# Mutating a minibinder against a winged helix-turn-helix regulator

The target is a winged helix-turn-helix transcriptional regulator from Alphaproteobacteria.

Target sequence: MNINPAELAPKTAEAESFLKALANRHRLMVLCELHKDELSVTKLQETVGLSQSSLSQHLARLREDKLVKTRRESQTIYYSLANENVSRVIGLLYEMFCAQDCGAPARKKPARAARENSGRRSL

Starting binder sequence: SSRFRRYVRRNLGSGVVEDFAINLFEAFLELARRRLRSGEMSEREFRRYERRLFEEAMWLLNALRAAS

Computed backbone of the complex, before any changes:
Amino acid sequence: MNINPAELAPKTAEAESFLKALANRHRLMVLCELHKDELSVTKLQETVGLSQSSLSQHLARLREDKLVKTRRESQTIYYSLANENVSRVIGLLYEMFCAQDCGAPARKKPARAARENSGRRSL
Amino acid sequence: SSRFRRYVRRNLGSGVVEDFAINLFEAFLELARRRLRSGEMSEREFRRYERRLFEEAMWLLNALRAAS
Repeated sequence: MNINPAELAPKTAEAESFLKALANRHRLMVLCELHKDELSVTKLQETVGLSQSSLSQHLARLREDKLVKTRRESQTIYYSLANENVSRVIGLLYEMFCAQDCGAPARKKPARAARENSGRRSL
Repeated sequence: SSRFRRYVRRNLGSGVVEDFAINLFEAFLELARRRLRSGEMSEREFRRYERRLFEEAMWLLNALRAAS
């Protein structure tokens, strides 16, 4: 990993403000989704599972704290992480705490081999 | 409330880094629960992941407290 921790450790007062902004699981989930791609409000709502009013309040807080930015395309507003430093921090958290990749196999069951109904065990 | 939240509140108290670590744990736990519900993760895998997540969140919390 080429991430330099010193670049992610702002002064104590700034670190506290940043951590307070992240101290909400719904805001963290939004940021994690935006780390993957730029998303419209509709897509964020579907992904995070919040009401429109609740999501709007969290997005307003994230804009105020300069953690996200917007881009207008026609009548649609898209959200993304505000800058590369925010993206690096969210990426670090994701890498440290990510569950196993999707599709991690369930533990193989014992074969029902020969005298059993499942002789193949190459899982 | 999660086991991590209860442990931290009982043993370490409240504060910015504690709240952050708790919310981080709970966010990733919820993401994993979605995989459990969808069948992408077995119950055994989920329990193993939760234990690992607890350890990693506690490590981060201790590191942040030491830096404070």

Every structure and every effect on binding described here is computed rather than measured.

## Round 1: Phe28 to Leu

Mutating Phe28 to Leu, in the binder's second helix, weakens the modelled interaction. In the starting design, the ring lies against the target's Cys32, Tyr94, Phe97 and Cys98. The variant has no reliable placement on the target, perhaps because leucine is too small to span this hydrophobic patch.

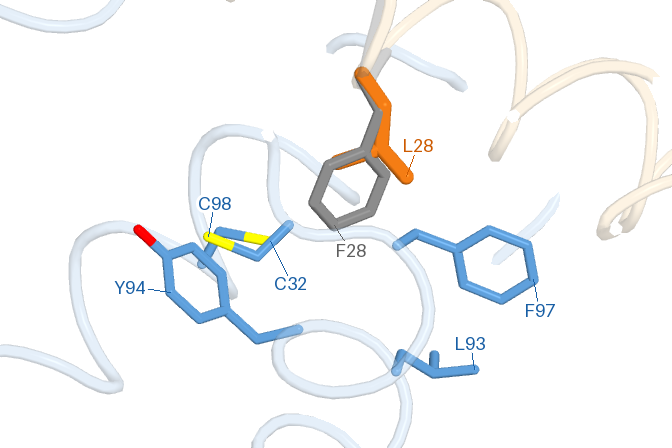
Phe28 to Leu, overlaid on the earlier pose, with the old side chain gray, the new one orange and target residues Cys32, Leu93, Tyr94, Phe97 and Cys98 blue. These views use one predicted model apiece and draw its polar contacts as dashes; the description keeps to bonds found in a majority of the models.

## Round 2: Val16 to Pro and Tyr49 to Phe

With Val16 to Pro in helix 2 and Tyr49 to Phe in helix 3, the binder ranks lower than the start. Val16 originally touches the target's Glu16, Leu19 and Lys20, while Tyr49 hydrogen-bonds to the backbone of target Phe97. Proline can distort a helix and phenylalanine lacks the bonding hydroxyl, so either could be responsible. The new pose is too uncertain to tell.

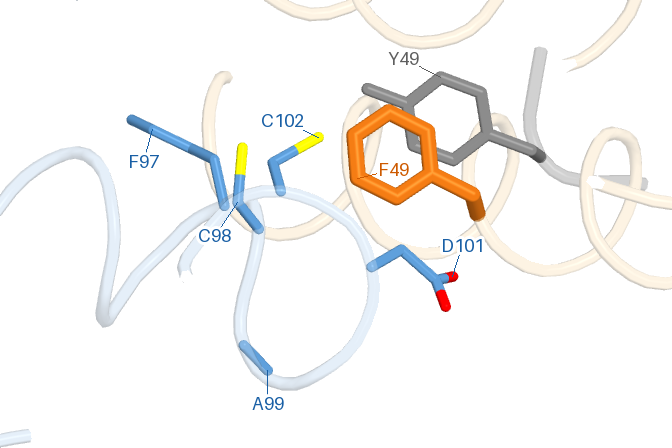
Tyr49 to Phe beside target Phe97, Cys98, Ala99, Asp101 and Cys102.

## Round 3: Phe20 to Leu

Changing Phe20 to Leu in helix 2 makes binding less likely, by the model. The phenylalanine rests on the target's Leu19, Leu22 and Leu93, and no dependable pose emerges without it. This leucine cluster probably favors the broader surface of a ring.

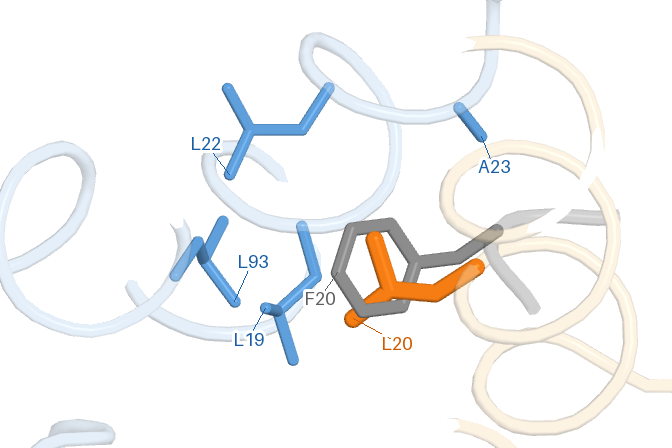
Phe20 to Leu with target Leu19, Leu22, Ala23 and Leu93.

## Round 4: Leu60 to Arg

The helix 3 mutation Leu60 to Arg lowers the design's rank. Leu60 makes a nonpolar contact with target Phe97, whereas the arginine variant cannot be placed with confidence. Bringing a charge onto this greasy surface plausibly costs too much in lost hydration.

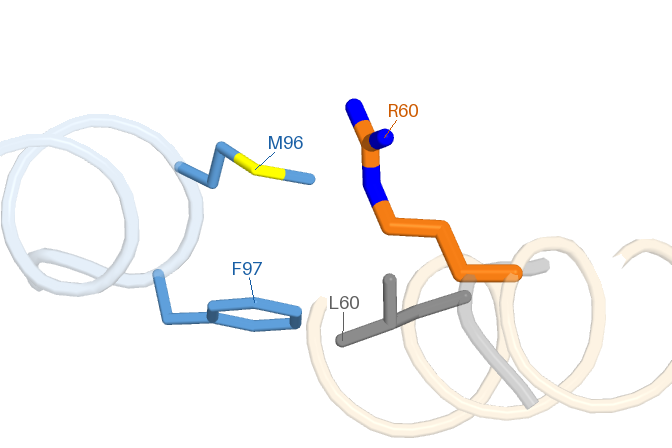
Leu60 to Arg, superimposed on the earlier pose, near target Met96 and Phe97.

## Round 5: Arg35 to Met

When helix 2 carries Arg35 to Met, the modelled interaction gets weaker. Arg35 leans on target Cys102 in the start, and the variant's contacts are uncertain. That original contact does little to explain the loss.

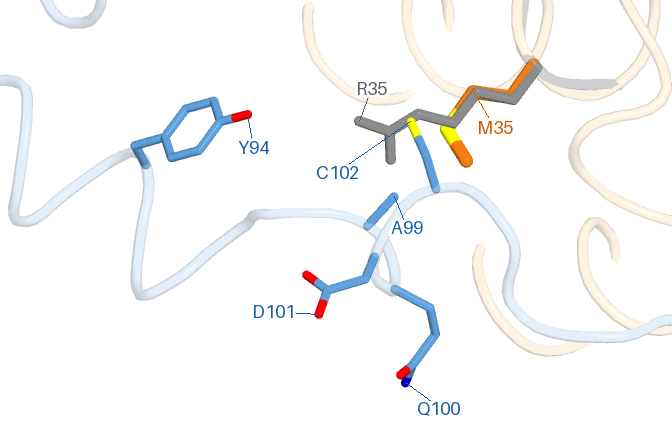
Arg35 to Met, laid onto the earlier pose, with target Tyr94 and Ala99 through Cys102.

## Round 6: Met41 to Ile and Tyr49 to Phe

Pairing Met41 to Ile, in a binder loop, with Tyr49 to Phe gives a lower-ranking design, so the start remains the current lead. Met41 only grazes target Ala99, and the variant has no trustworthy pose. As in round 2, the hydroxyl that can bond to target Phe97 is gone. That makes it a suspect, although neither round tests its removal alone.

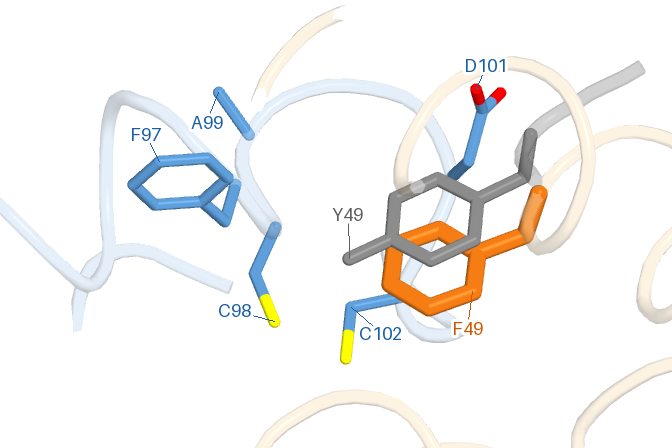
Tyr49 to Phe, shown with target Phe97, Cys98, Ala99, Asp101 and Cys102.

## Round 7: Leu31 to Met

Mutating Leu31 to Met in helix 2 makes the modelled interaction far stronger. Leucine touches target Met29, and methionine keeps that contact while also reaching target Cys32. Its longer, flexible side chain seems to fit this nonpolar stretch of helix more closely. The variant becomes the current lead.

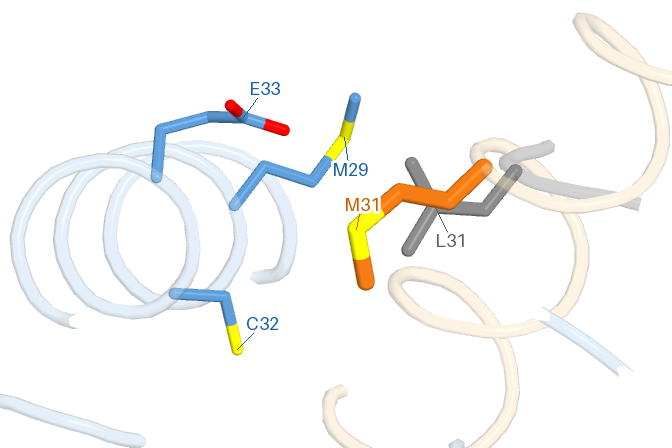
Leu31 to Met alongside target Met29, Cys32 and Glu33.

## Round 8: Leu24 to Val and Met58 to Leu

With Leu24 to Val in helix 2 and Met58 to Leu in helix 3, the binder ranks higher. Valine meets the same target residues as leucine did: Leu28, Leu93 and Phe97. Position 58 has no lasting contact before or after, but binder Phe20 gains one with target Leu8.

A smaller residue at 24 may let the helix settle differently, or Leu58 may help the binder's own fold, and the two effects cannot be separated. Both mutations join Met31 in the current lead.

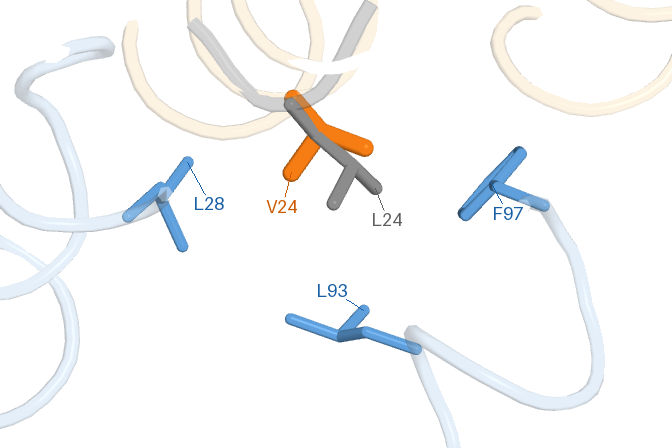
Leu24 to Val among target Leu28, Leu93 and Phe97.

## Round 9: Asn23 to Glu and Leu60 to Lys

Combining Asn23 to Glu in helix 2 with Leu60 to Lys in helix 3 makes binding less likely, by the model. Asn23 hydrogen-bonds to the backbone of target Ala23 and Arg25. Glutamate keeps only the Arg25 bond, consistent with a carboxylate that can accept hydrogen bonds but cannot donate them.

Lys60 retains leucine's contacts with target Met96 and Phe97 but loses Pro5. The binder also shifts, separating its Val16, Val17 and Phe20 from target Leu19, Pro10 and Leu8, respectively. Either mutation could drive this, and neither is kept.

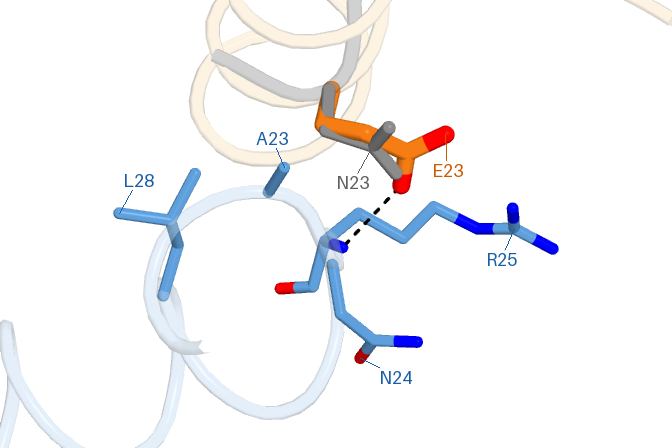
Asn23 to Glu with target Ala23, Asn24, Arg25 and Leu28.

## Round 10: Leu53 to Val

Changing Leu53 to Val in helix 3 drops the design far below the current lead. Leu53 is among the binder residues surrounding target Phe97, and the variant finds no convincing pose. Valine may be too short to reach the ring, and its branching near the backbone also suits a helix less well.

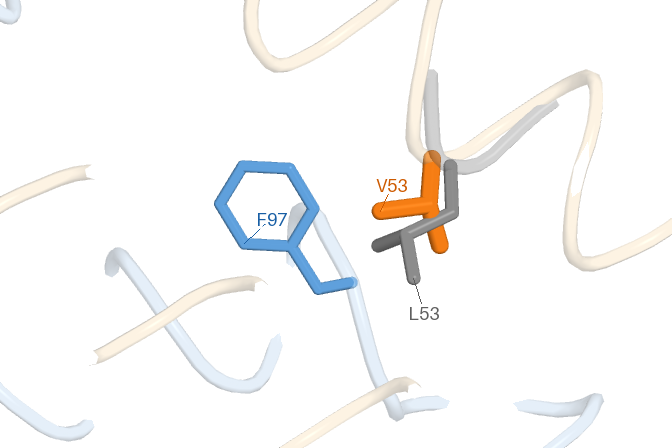
Leu53 to Val, overlaid on the earlier pose, beside target Phe97.

## Round 11: Arg34 to Met

After the helix 2 mutation Arg34 to Met, the modelled interaction is much weaker. Arginine hydrogen-bonds to the backbone of target Thr47 and Val48. Methionine's side chain cannot donate such bonds, which may be why the binder's placement becomes uncertain.

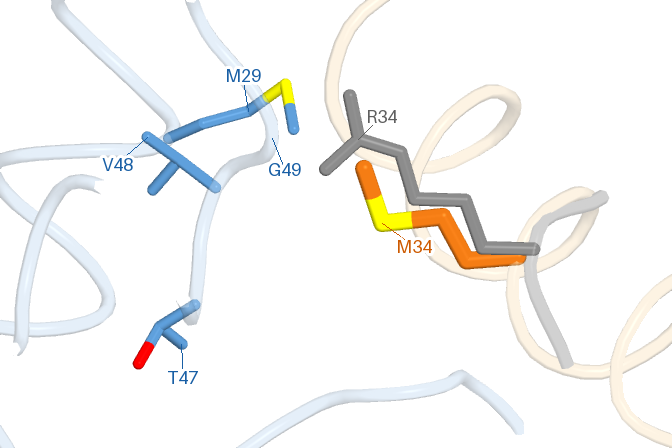
Arg34 to Met near target Met29, Thr47, Val48 and Gly49.

## Round 12: Asp19 to Trp

Mutating Asp19 to Trp in helix 2 makes the design more likely to bind, by the model. Aspartate only brushes target Ala23, whereas tryptophan lies against it and hydrogen-bonds to its backbone, presumably through the indole NH. Binder Val16 also gains a contact with target Pro10, and binder Phe20 with target Ala23. Offering both a broad surface and a donor probably explains the gain, and Trp19 enters the current lead.

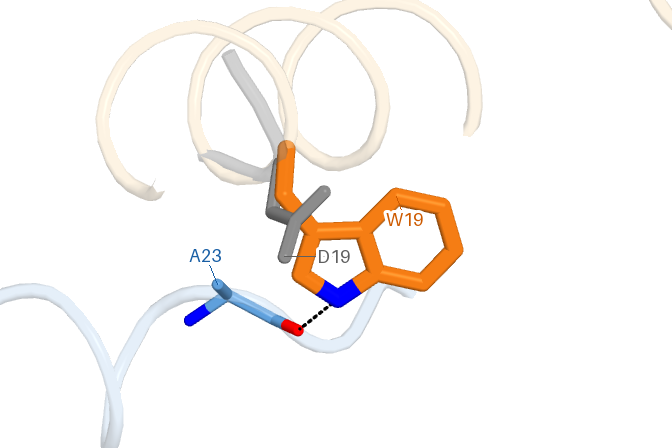
Asp19 to Trp next to target Ala23.

## Round 13: Glu40 to His

The mutation Glu40 to His leaves the ranking about the same. Neither side chain at this binder loop position engages the target consistently, so there is probably little to gain or lose. The current lead keeps Glu40.

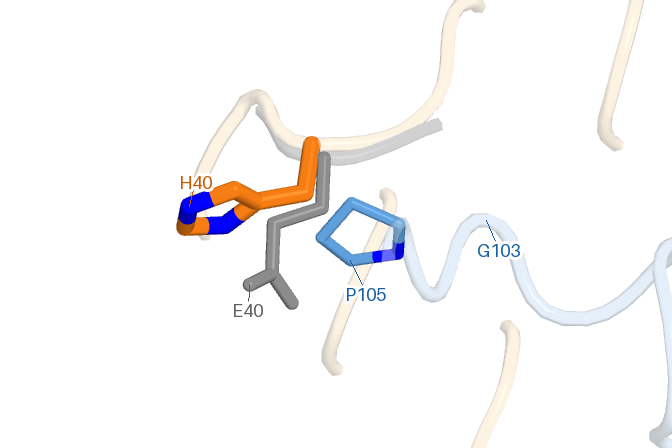
Glu40 to His with target Gly103 and Pro105.

## Round 14: Glu56 to Phe

With Glu56 to Phe in helix 3, the binder ranks far lower. Glu56 rests against target Phe97, and the variant cannot be positioned reliably. Although aromatic rings often pair well, this one may crowd an already occupied site, or the glutamate's charge may matter in a way its contact does not reveal.

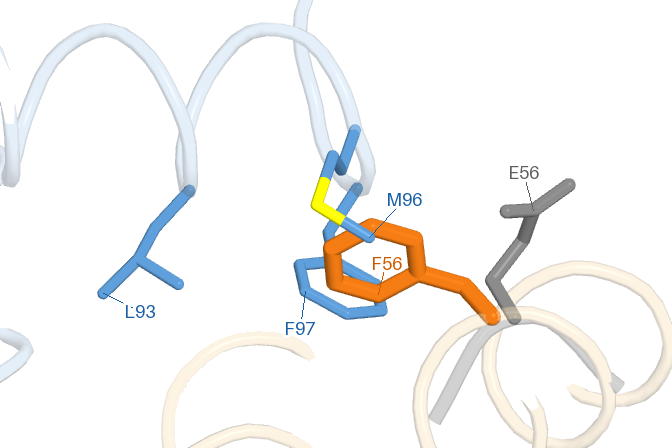
Glu56 to Phe, superimposed on the earlier pose, with target Leu93, Met96 and Phe97.

## Round 15: Glu40 to Ile

Changing Glu40 to Ile leaves the modelled interaction essentially unchanged. The loop position still makes no persistent contact, and binder Leu60 loses touch with target Pro5 at no evident cost. The mutation is not carried forward.

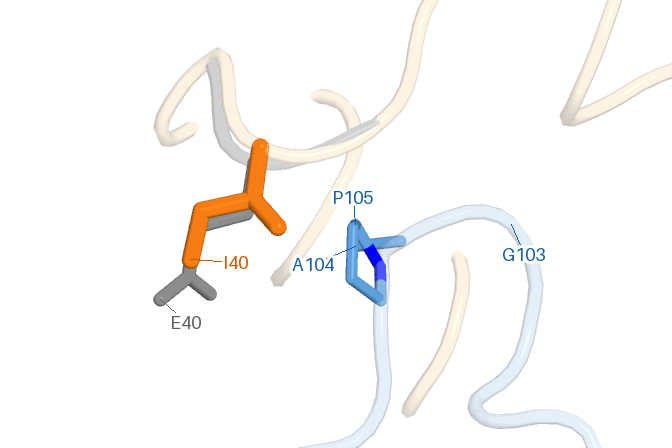
Glu40 to Ile with target Gly103, Ala104 and Pro105.

## Round 16: Tyr49 to Leu

The helix 3 mutation Tyr49 to Leu makes binding far less likely, by the model. Tyrosine's hydrogen bond to the backbone of target Phe97 gives way to a leucine contact with target Asp101. Binder Ala57 now touches target Phe97, while binder Val16 loses target Pro10. The new packing apparently cannot replace the tyrosine, in line with the suspicion about its hydroxyl in rounds 2 and 6, although here the ring is lost too.

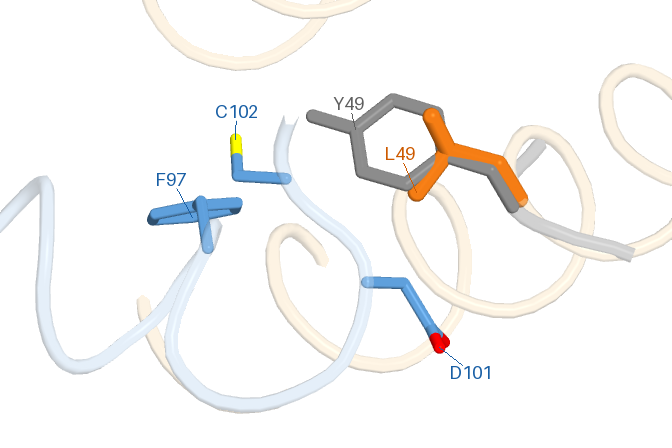
Tyr49 to Leu beside target Phe97, Asp101 and Cys102.

## What this target wants from a binder

The best design overall carries Asp19 to Trp, Leu24 to Val, Leu31 to Met and Met58 to Leu. It ranks far higher than the start, and its interface is predicted with confidence.

Final binder sequence: SSRFRRYVRRNLGSGVVEWFAINVFEAFLEMARRRLRSGEMSEREFRRYERRLFEEALWLLNALRAAS

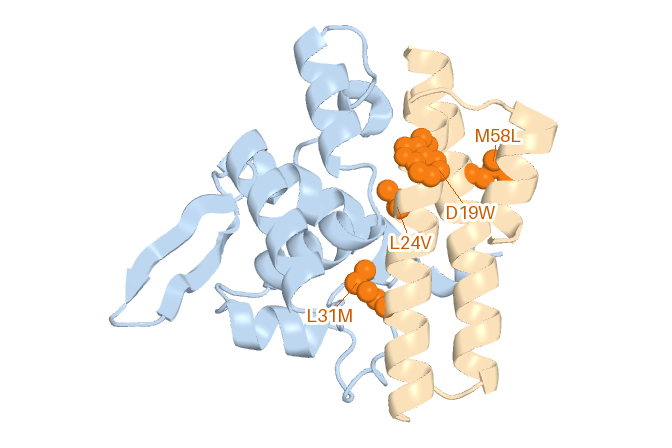
The whole final complex, with the target pale blue, the binder pale orange and side chains that differ from the start as orange spheres.

The predictions favor a closely fitted hydrophobic face spanning binder helices 2 and 3. On helix 2, that means aromatic rings at 20, against target Leu19, Leu22 and Leu93, and at 28, against target Cys32, Tyr94 and Phe97. Methionine at 31 reaches both Met29 and Cys32 of the target, while valine suffices at 24. On helix 3, leucines at 53 and 60 cover target Phe97 alongside binder Glu56.

Around that face, the model prefers side chains that can donate hydrogen bonds to the target's backbone. In the final design, binder Trp19 bonds to target Ala23, binder Asn23 to target Ala23 and Arg25, binder Arg34 to target Val48, and binder Tyr49 to target Phe97.

The predictions argue against smaller side chains at binder positions 20, 28, 49 and 53, methionine in place of Arg34 or Arg35, phenylalanine at 56 and arginine at 60. Pro16, Glu23, Ile41, Phe49 and Lys60 appear only in lower-ranking pairs, so their individual effects remain open. Position 40, in a binder loop, accepts histidine or isoleucine with little predicted change in binding.